Nanobody design against a Heimdallarchaeum MoaD/ThiS family protein

An arginine lies among leucine and isoleucine side chains on the strands of this site, which belongs to a MoaD/ThiS family protein from Heimdallarchaeum. The binder is a nanobody. All structures and binding outcomes here come from computer prediction, not measurement.

Target sequence: MNIKEYAALQILFHPSIPISQKKMEKRVKKGLTIGQALIETLKENEEAFNYLVKNEKIRPGFLILNNKIELKTTGKLESKIEGDLTIRIIPISHGG

Starting nanobody: QVQLQESGGGLVQAGGSLRLSCAASGSISSLWLIGWYRQAPGKQRELVAVIIGGSTHYADSVKGRFTISRDNAKNTVYLQMDSLRPEDTAVYYCNAEKSMNSLEQYWGQGTQVTVSS

Numbering runs sequentially along each chain, not by an antibody scheme. Every swap is in the binder, and each step is compared with the baseline, the best design so far. The starting design is the first baseline.

1. Q: What comes of G to Y at position 53 and Y to G at 58 in CDR2, with S to V at 102 in CDR3? A: The variant is expected to be a weaker binder. Y53 rests against target N67 and K68, where glycine only brushed K68. Position 58 still grazes target I92, and V102 adds a faint touch on target L12. The contacts do not explain the loss.

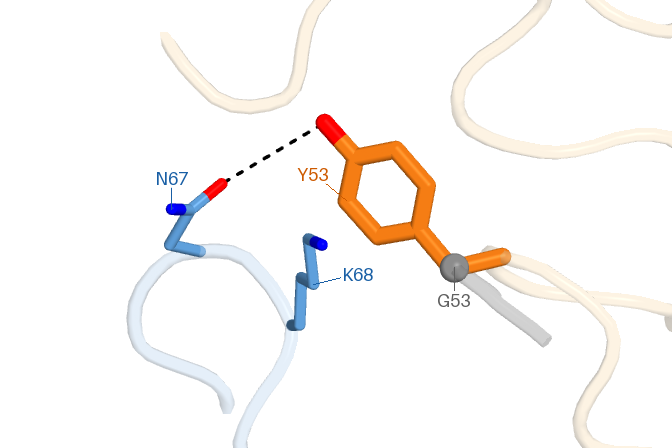
G to Y at position 53 near target N67 and K68, with the old side chain gray, the new one orange and target residues blue. Here and below, any dashes link polar atoms that lie close in one sampled model; the text counts only contacts that most of the models share.

2. Q: How do W to I at position 32 in CDR1, V to D at 50 and I to L at 52 in CDR2 fare? A: The calculation strongly disfavors them, giving no reliable complex. W32 covered target L65, R88 and I90 and hydrogen-bonded to the target N67 backbone, while I52 met target L65. Losing the ring or putting a charge near target L63 could each be costly.

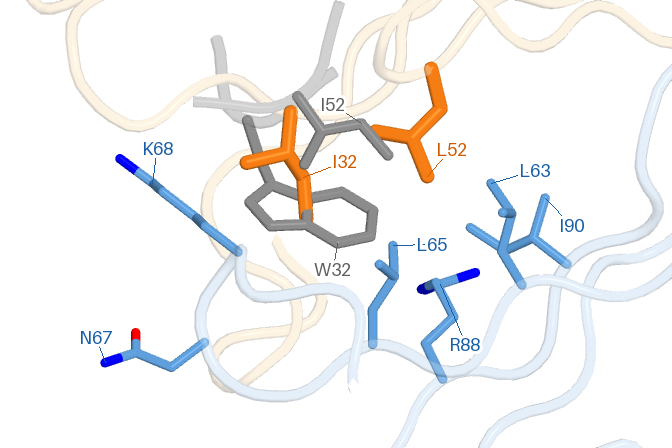
W to I at position 32 and I to L at 52, with target L65, R88 and I90.

3. Q: What about I to V at position 52, H to N at 57 and L to V at 103? A: Together they are predicted to be very harmful, leaving the binder's placement uncertain. H57 in CDR2 lay against target L63 and E70, and L103 in CDR3 skimmed the patch around target P15. All three side chains shrink, which may loosen the fit.

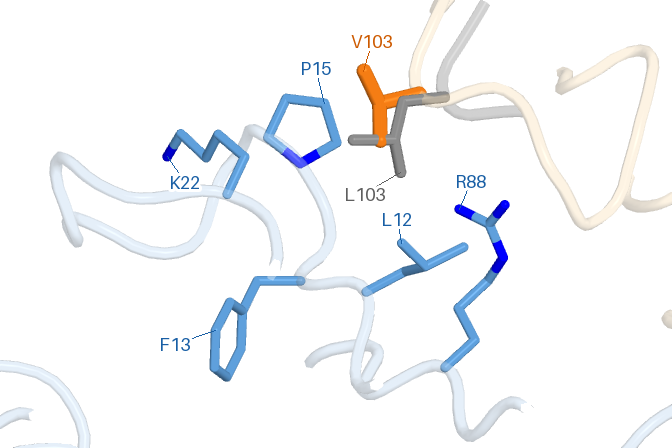
L to V at position 103, with target L12, F13, P15 and K22.

4. Q: What does E to D at position 97 in CDR3 do? A: A much weaker binder is expected, with no dependable pose. E97 formed a salt bridge with target R88. Aspartate keeps the charge but is one carbon shorter, so charge alone seems insufficient.

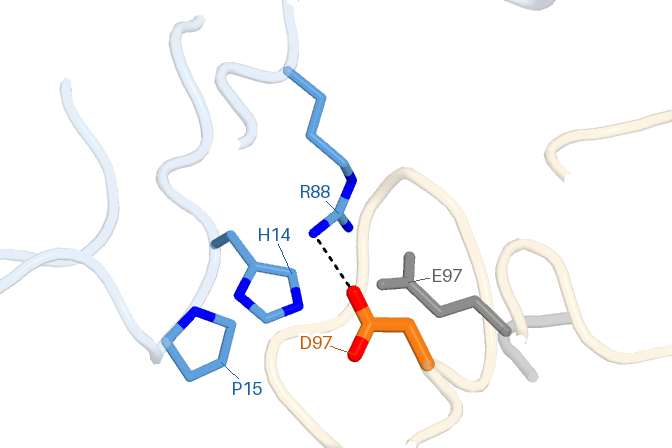
E to D at position 97, with target H14, P15 and R88.

5. Q: What follows from I to W at position 52, A to L at 59 and M to D at 100? A: The set is heavily disfavored by the calculation, and no convincing complex emerges. M100 in CDR3 lay across target N66, N67, T86 and R88, a span aspartate may be too short to cover. Tryptophan might also crowd target L65.

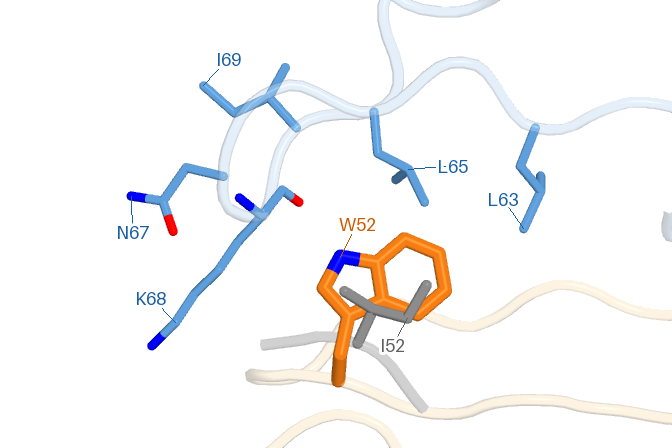
I to W at position 52, laid onto the earlier design's pose, near target L63, L65 and K68.

6. Q: How do W to Y at position 32, I to V at 34 and H to F at 57 perform? A: They are predicted to be very harmful, with no trustworthy pose. I34 in CDR1 had no lasting target contact. Phenylalanine at 57 would put a wholly nonpolar ring beside acidic target E70, but no single swap can be blamed.

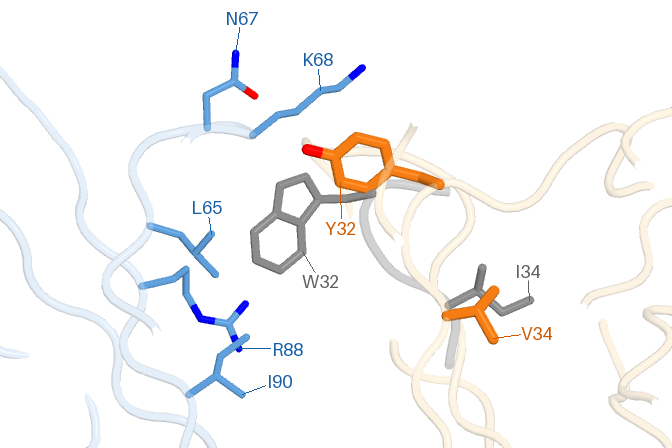
W to Y at position 32 and I to V at 34, laid onto the earlier design's pose, with target L65, R88 and I90.

7. Q: What happens with Q to L at position 105 in CDR3? A: The calculation strongly disfavors it and cannot place the binder reliably. Q105 sat against target P15. Leucine is similar in size but cannot hydrogen-bond through its side chain, suggesting that the amide matters here.

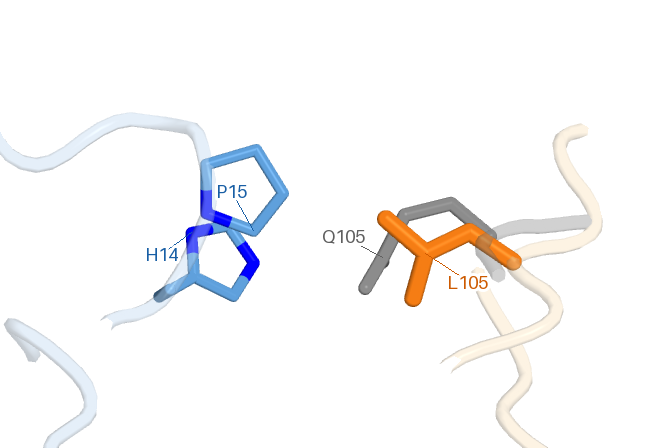
Q to L at position 105, laid onto the earlier design's pose, beside target H14 and P15.

8. Q: What does A to Q at position 59 in CDR2 bring? A: This design is expected to be a stronger binder and becomes the baseline. Alanine grazed target I92 and S93, and glutamine grazes only I92. Elsewhere, the backbone of binder S102 gains a hydrogen bond to target R88, so the benefit may be indirect.

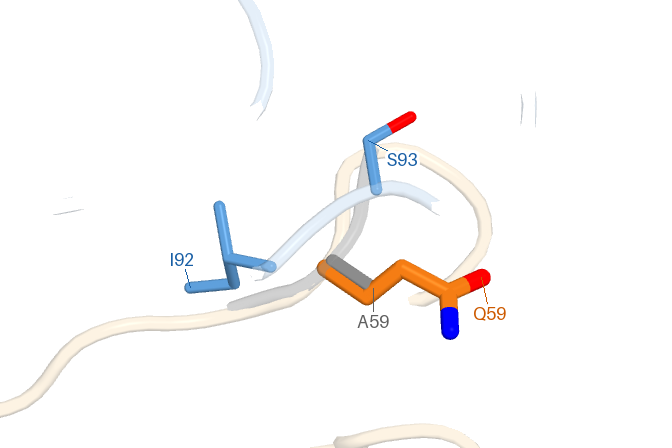
A to Q at position 59, beside target I92 and S93.

9. Q: What of V to I at position 50, I to L at 52 and L to G at 103? A: A far weaker binder is expected, and its pose is uncertain. The first two swaps reshape nonpolar side chains near target L63 and L65. Glycine removes the side chain that now leans on target P15 and K22, and may loosen CDR3.

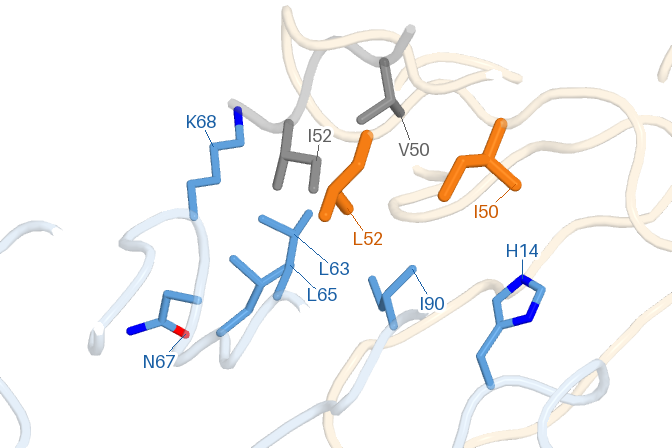
V to I at position 50 and I to L at 52, with target L63, L65 and I90.

10. Q: How do W to A at position 32, H to N at 57 and M to L at 100 turn out? A: The prediction is that they are very harmful, with no credible complex. Alanine cannot cover target L65, R88 and I90 as tryptophan did. The other swaps alter side chains facing target E70 and T86, so the cause stays unresolved.

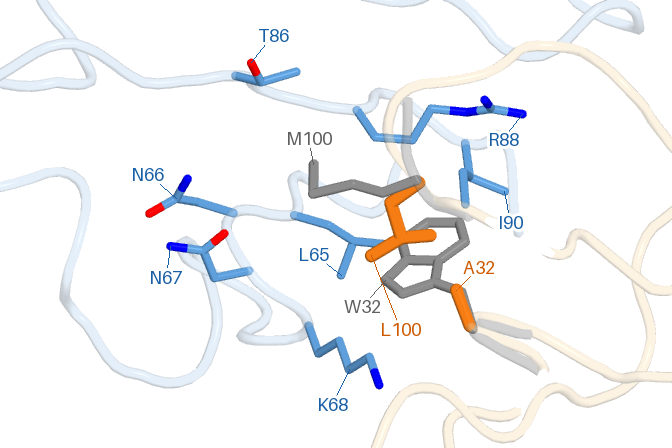
W to A at position 32 and M to L at 100, with target L65, N67, T86 and R88.

11. Q: What is the effect of W to F at position 32? A: It is predicted to be helpful and joins the baseline. F32 keeps target L65 and R88 and adds K68, giving up I90 and the hydrogen bond to N67. Binder M100 also loses its backbone bond to target R88. The smaller ring may sit better between leucine and the long carbon stems of lysine and arginine.

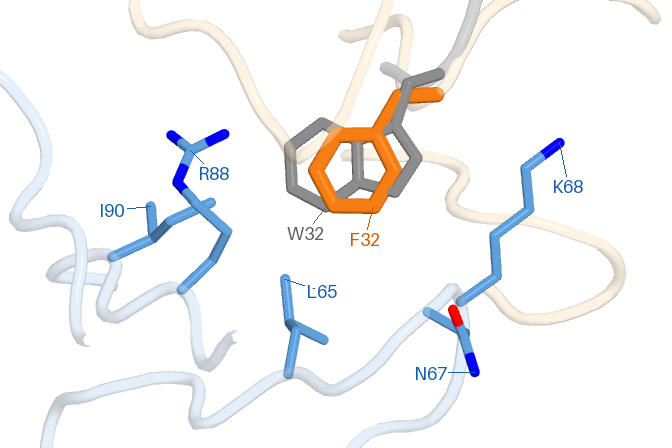
W to F at position 32, with target L65, N67, K68, R88 and I90.

12. Q: What results from F to N at position 32, G to E at 53 and L to H at 103? A: The trio is strongly disfavored by the calculation, with no settled pose. E53 could in principle pair with target K68, but polar side chains replace the ring on target L65 and the leucine on target L12 and P15, plausibly weakening both patches.

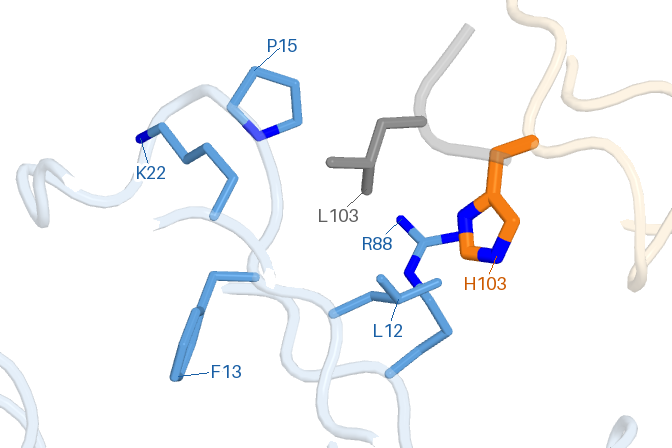
L to H at position 103, laid onto the earlier design's pose, near target L12, F13 and P15.

13. Q: How does L to F at position 103 fare? A: The variant is expected to be a weaker binder. F103 keeps target L12 but trades P15 for K22. Binder F32 also loses its packing on target R88, and binder Q105 on target P15, suggesting that the bulkier ring shifts the interface.

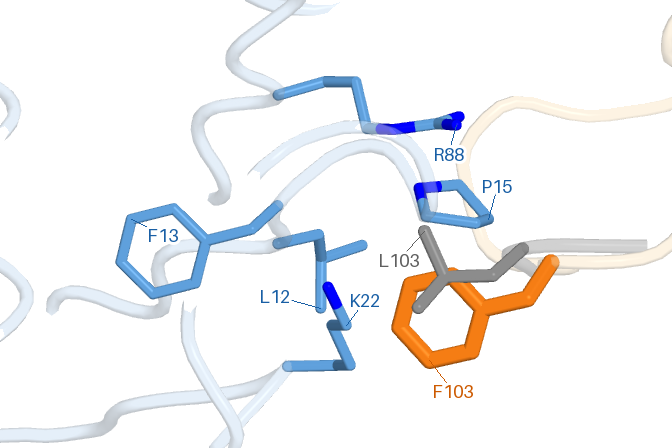
L to F at position 103, with target L12, P15 and K22.

14. Q: What about Q to A at position 59, M to Q at 100 and N to Y at 101? A: The calculation favors the combination, which becomes the baseline. Position 59 returns to alanine, easing off target I92, which glutamine had come to rest on. Q100 replaces methionine's packing on target N67 and T86 with a hydrogen bond to the N67 backbone. Y101 lies against target T86, which asparagine only brushed, and binder L103 gains target K22. The two CDR3 swaps may share methionine's former job, though neither is tested alone.

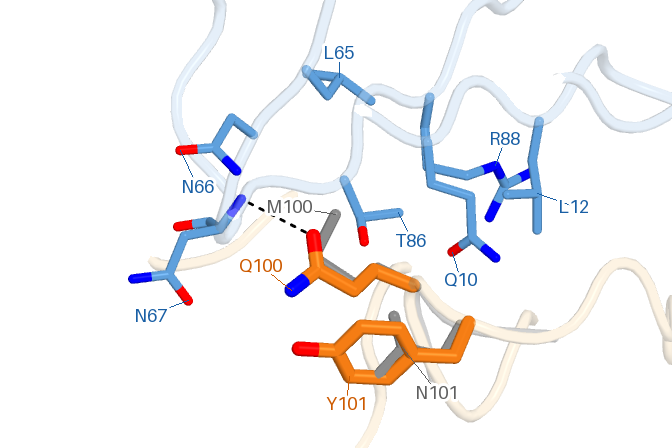
M to Q at position 100 and N to Y at 101, with target N67, T86 and R88.

15. Q: What does E to D at position 97 do in this baseline? A: It is predicted to be very harmful. D97 keeps the salt bridge to target R88, and the backbones of binder S99 and S102 gain hydrogen bonds to that arginine, but binder L103 leaves target P15. The shorter acid may force CDR3 to rearrange, although these contacts hardly explain so large a loss.

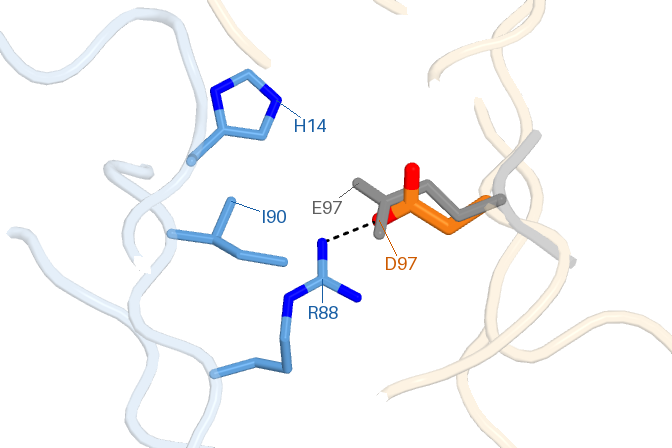
E to D at position 97, with target H14, R88 and I90.

16. Q: What follows from E to S at position 97? A: A much weaker binder is expected, without a reliable pose. Serine has neither the charge nor the reach that glutamate offered target R88.

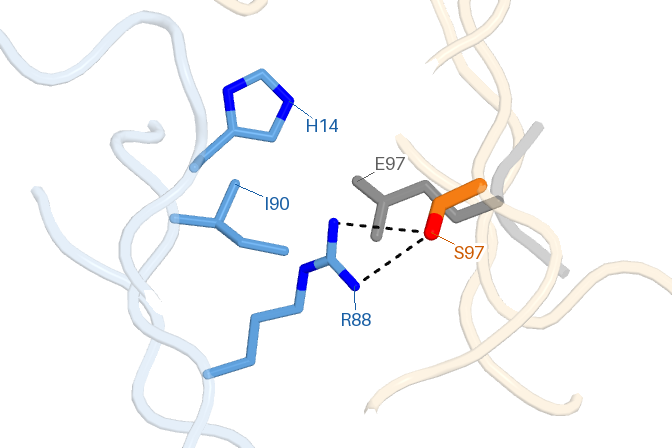
E to S at position 97, with target H14, R88 and I90.

17. Q: How does S to G at position 55 in CDR2 turn out? A: It is predicted to be harmless, scarcely changing the outcome, and the baseline stays. Neither residue keeps contact with the target.

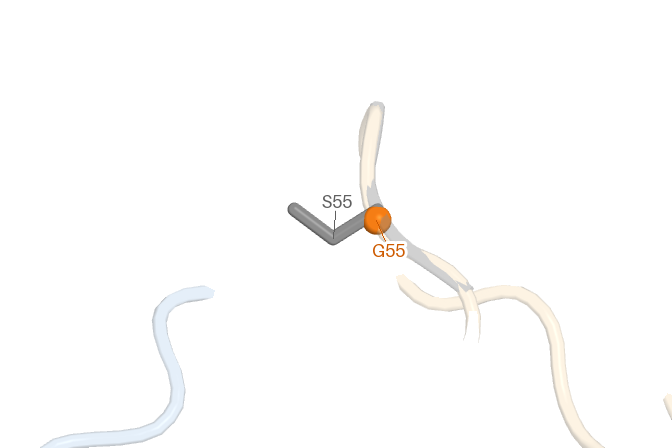
S to G at position 55, with no target residue close enough to draw.

18. Q: What happens with E to Q at position 97? A: The calculation strongly disfavors it, leaving the complex uncertain. Glutamine matches glutamate's length but cannot form a salt bridge with target R88. Taken with aspartate and serine, this suggests that both charge and length matter.

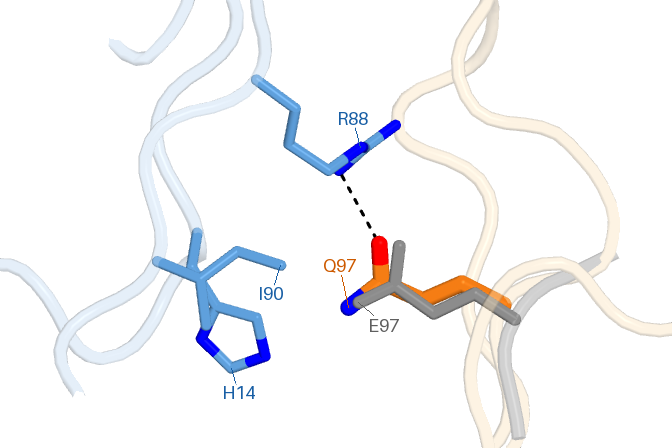
E to Q at position 97, with target H14, R88 and I90.

The best design comes from step 14. It is expected to be a much stronger binder than the start, and its interface is confidently predicted. It carries W to F at position 32, M to Q at 100 and N to Y at 101.

Final nanobody: QVQLQESGGGLVQAGGSLRLSCAASGSISSLFLIGWYRQAPGKQRELVAVIIGGSTHYADSVKGRFTISRDNAKNTVYLQMDSLRPEDTAVYYCNAEKSQYSLEQYWGQGTQVTVSS

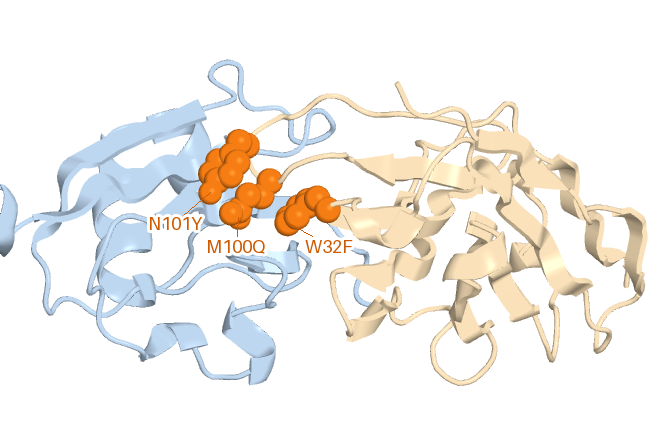
The whole final complex, with the target pale blue, the binder pale orange and side chains that differ from the start as orange spheres.

What does this target want from a binder? The predictions favor glutamate at 97 facing target R88, and phenylalanine at 32 against target L65, K68 and R88. They prefer leucine to phenylalanine at 103, over target L12, F13, P15 and K22, and glutamine to leucine at 105, where it meets target P15 and hydrogen-bonds to target H14. Q100 and Y101, beside target N67 and T86, are favored as part of a group.

Binder I52 on target L65 and K68, and binder H57 on target L63 and E70, seem worth keeping, though they were only changed alongside other positions. The framework contributes untested contacts: binder Y37 with target H14, and binder E46, L47 and D60 with the target loop from I92 to H94. The predictions argue against shortening or neutralizing the acid at 97 and, less conclusively, against small or polar side chains at 32 and 103.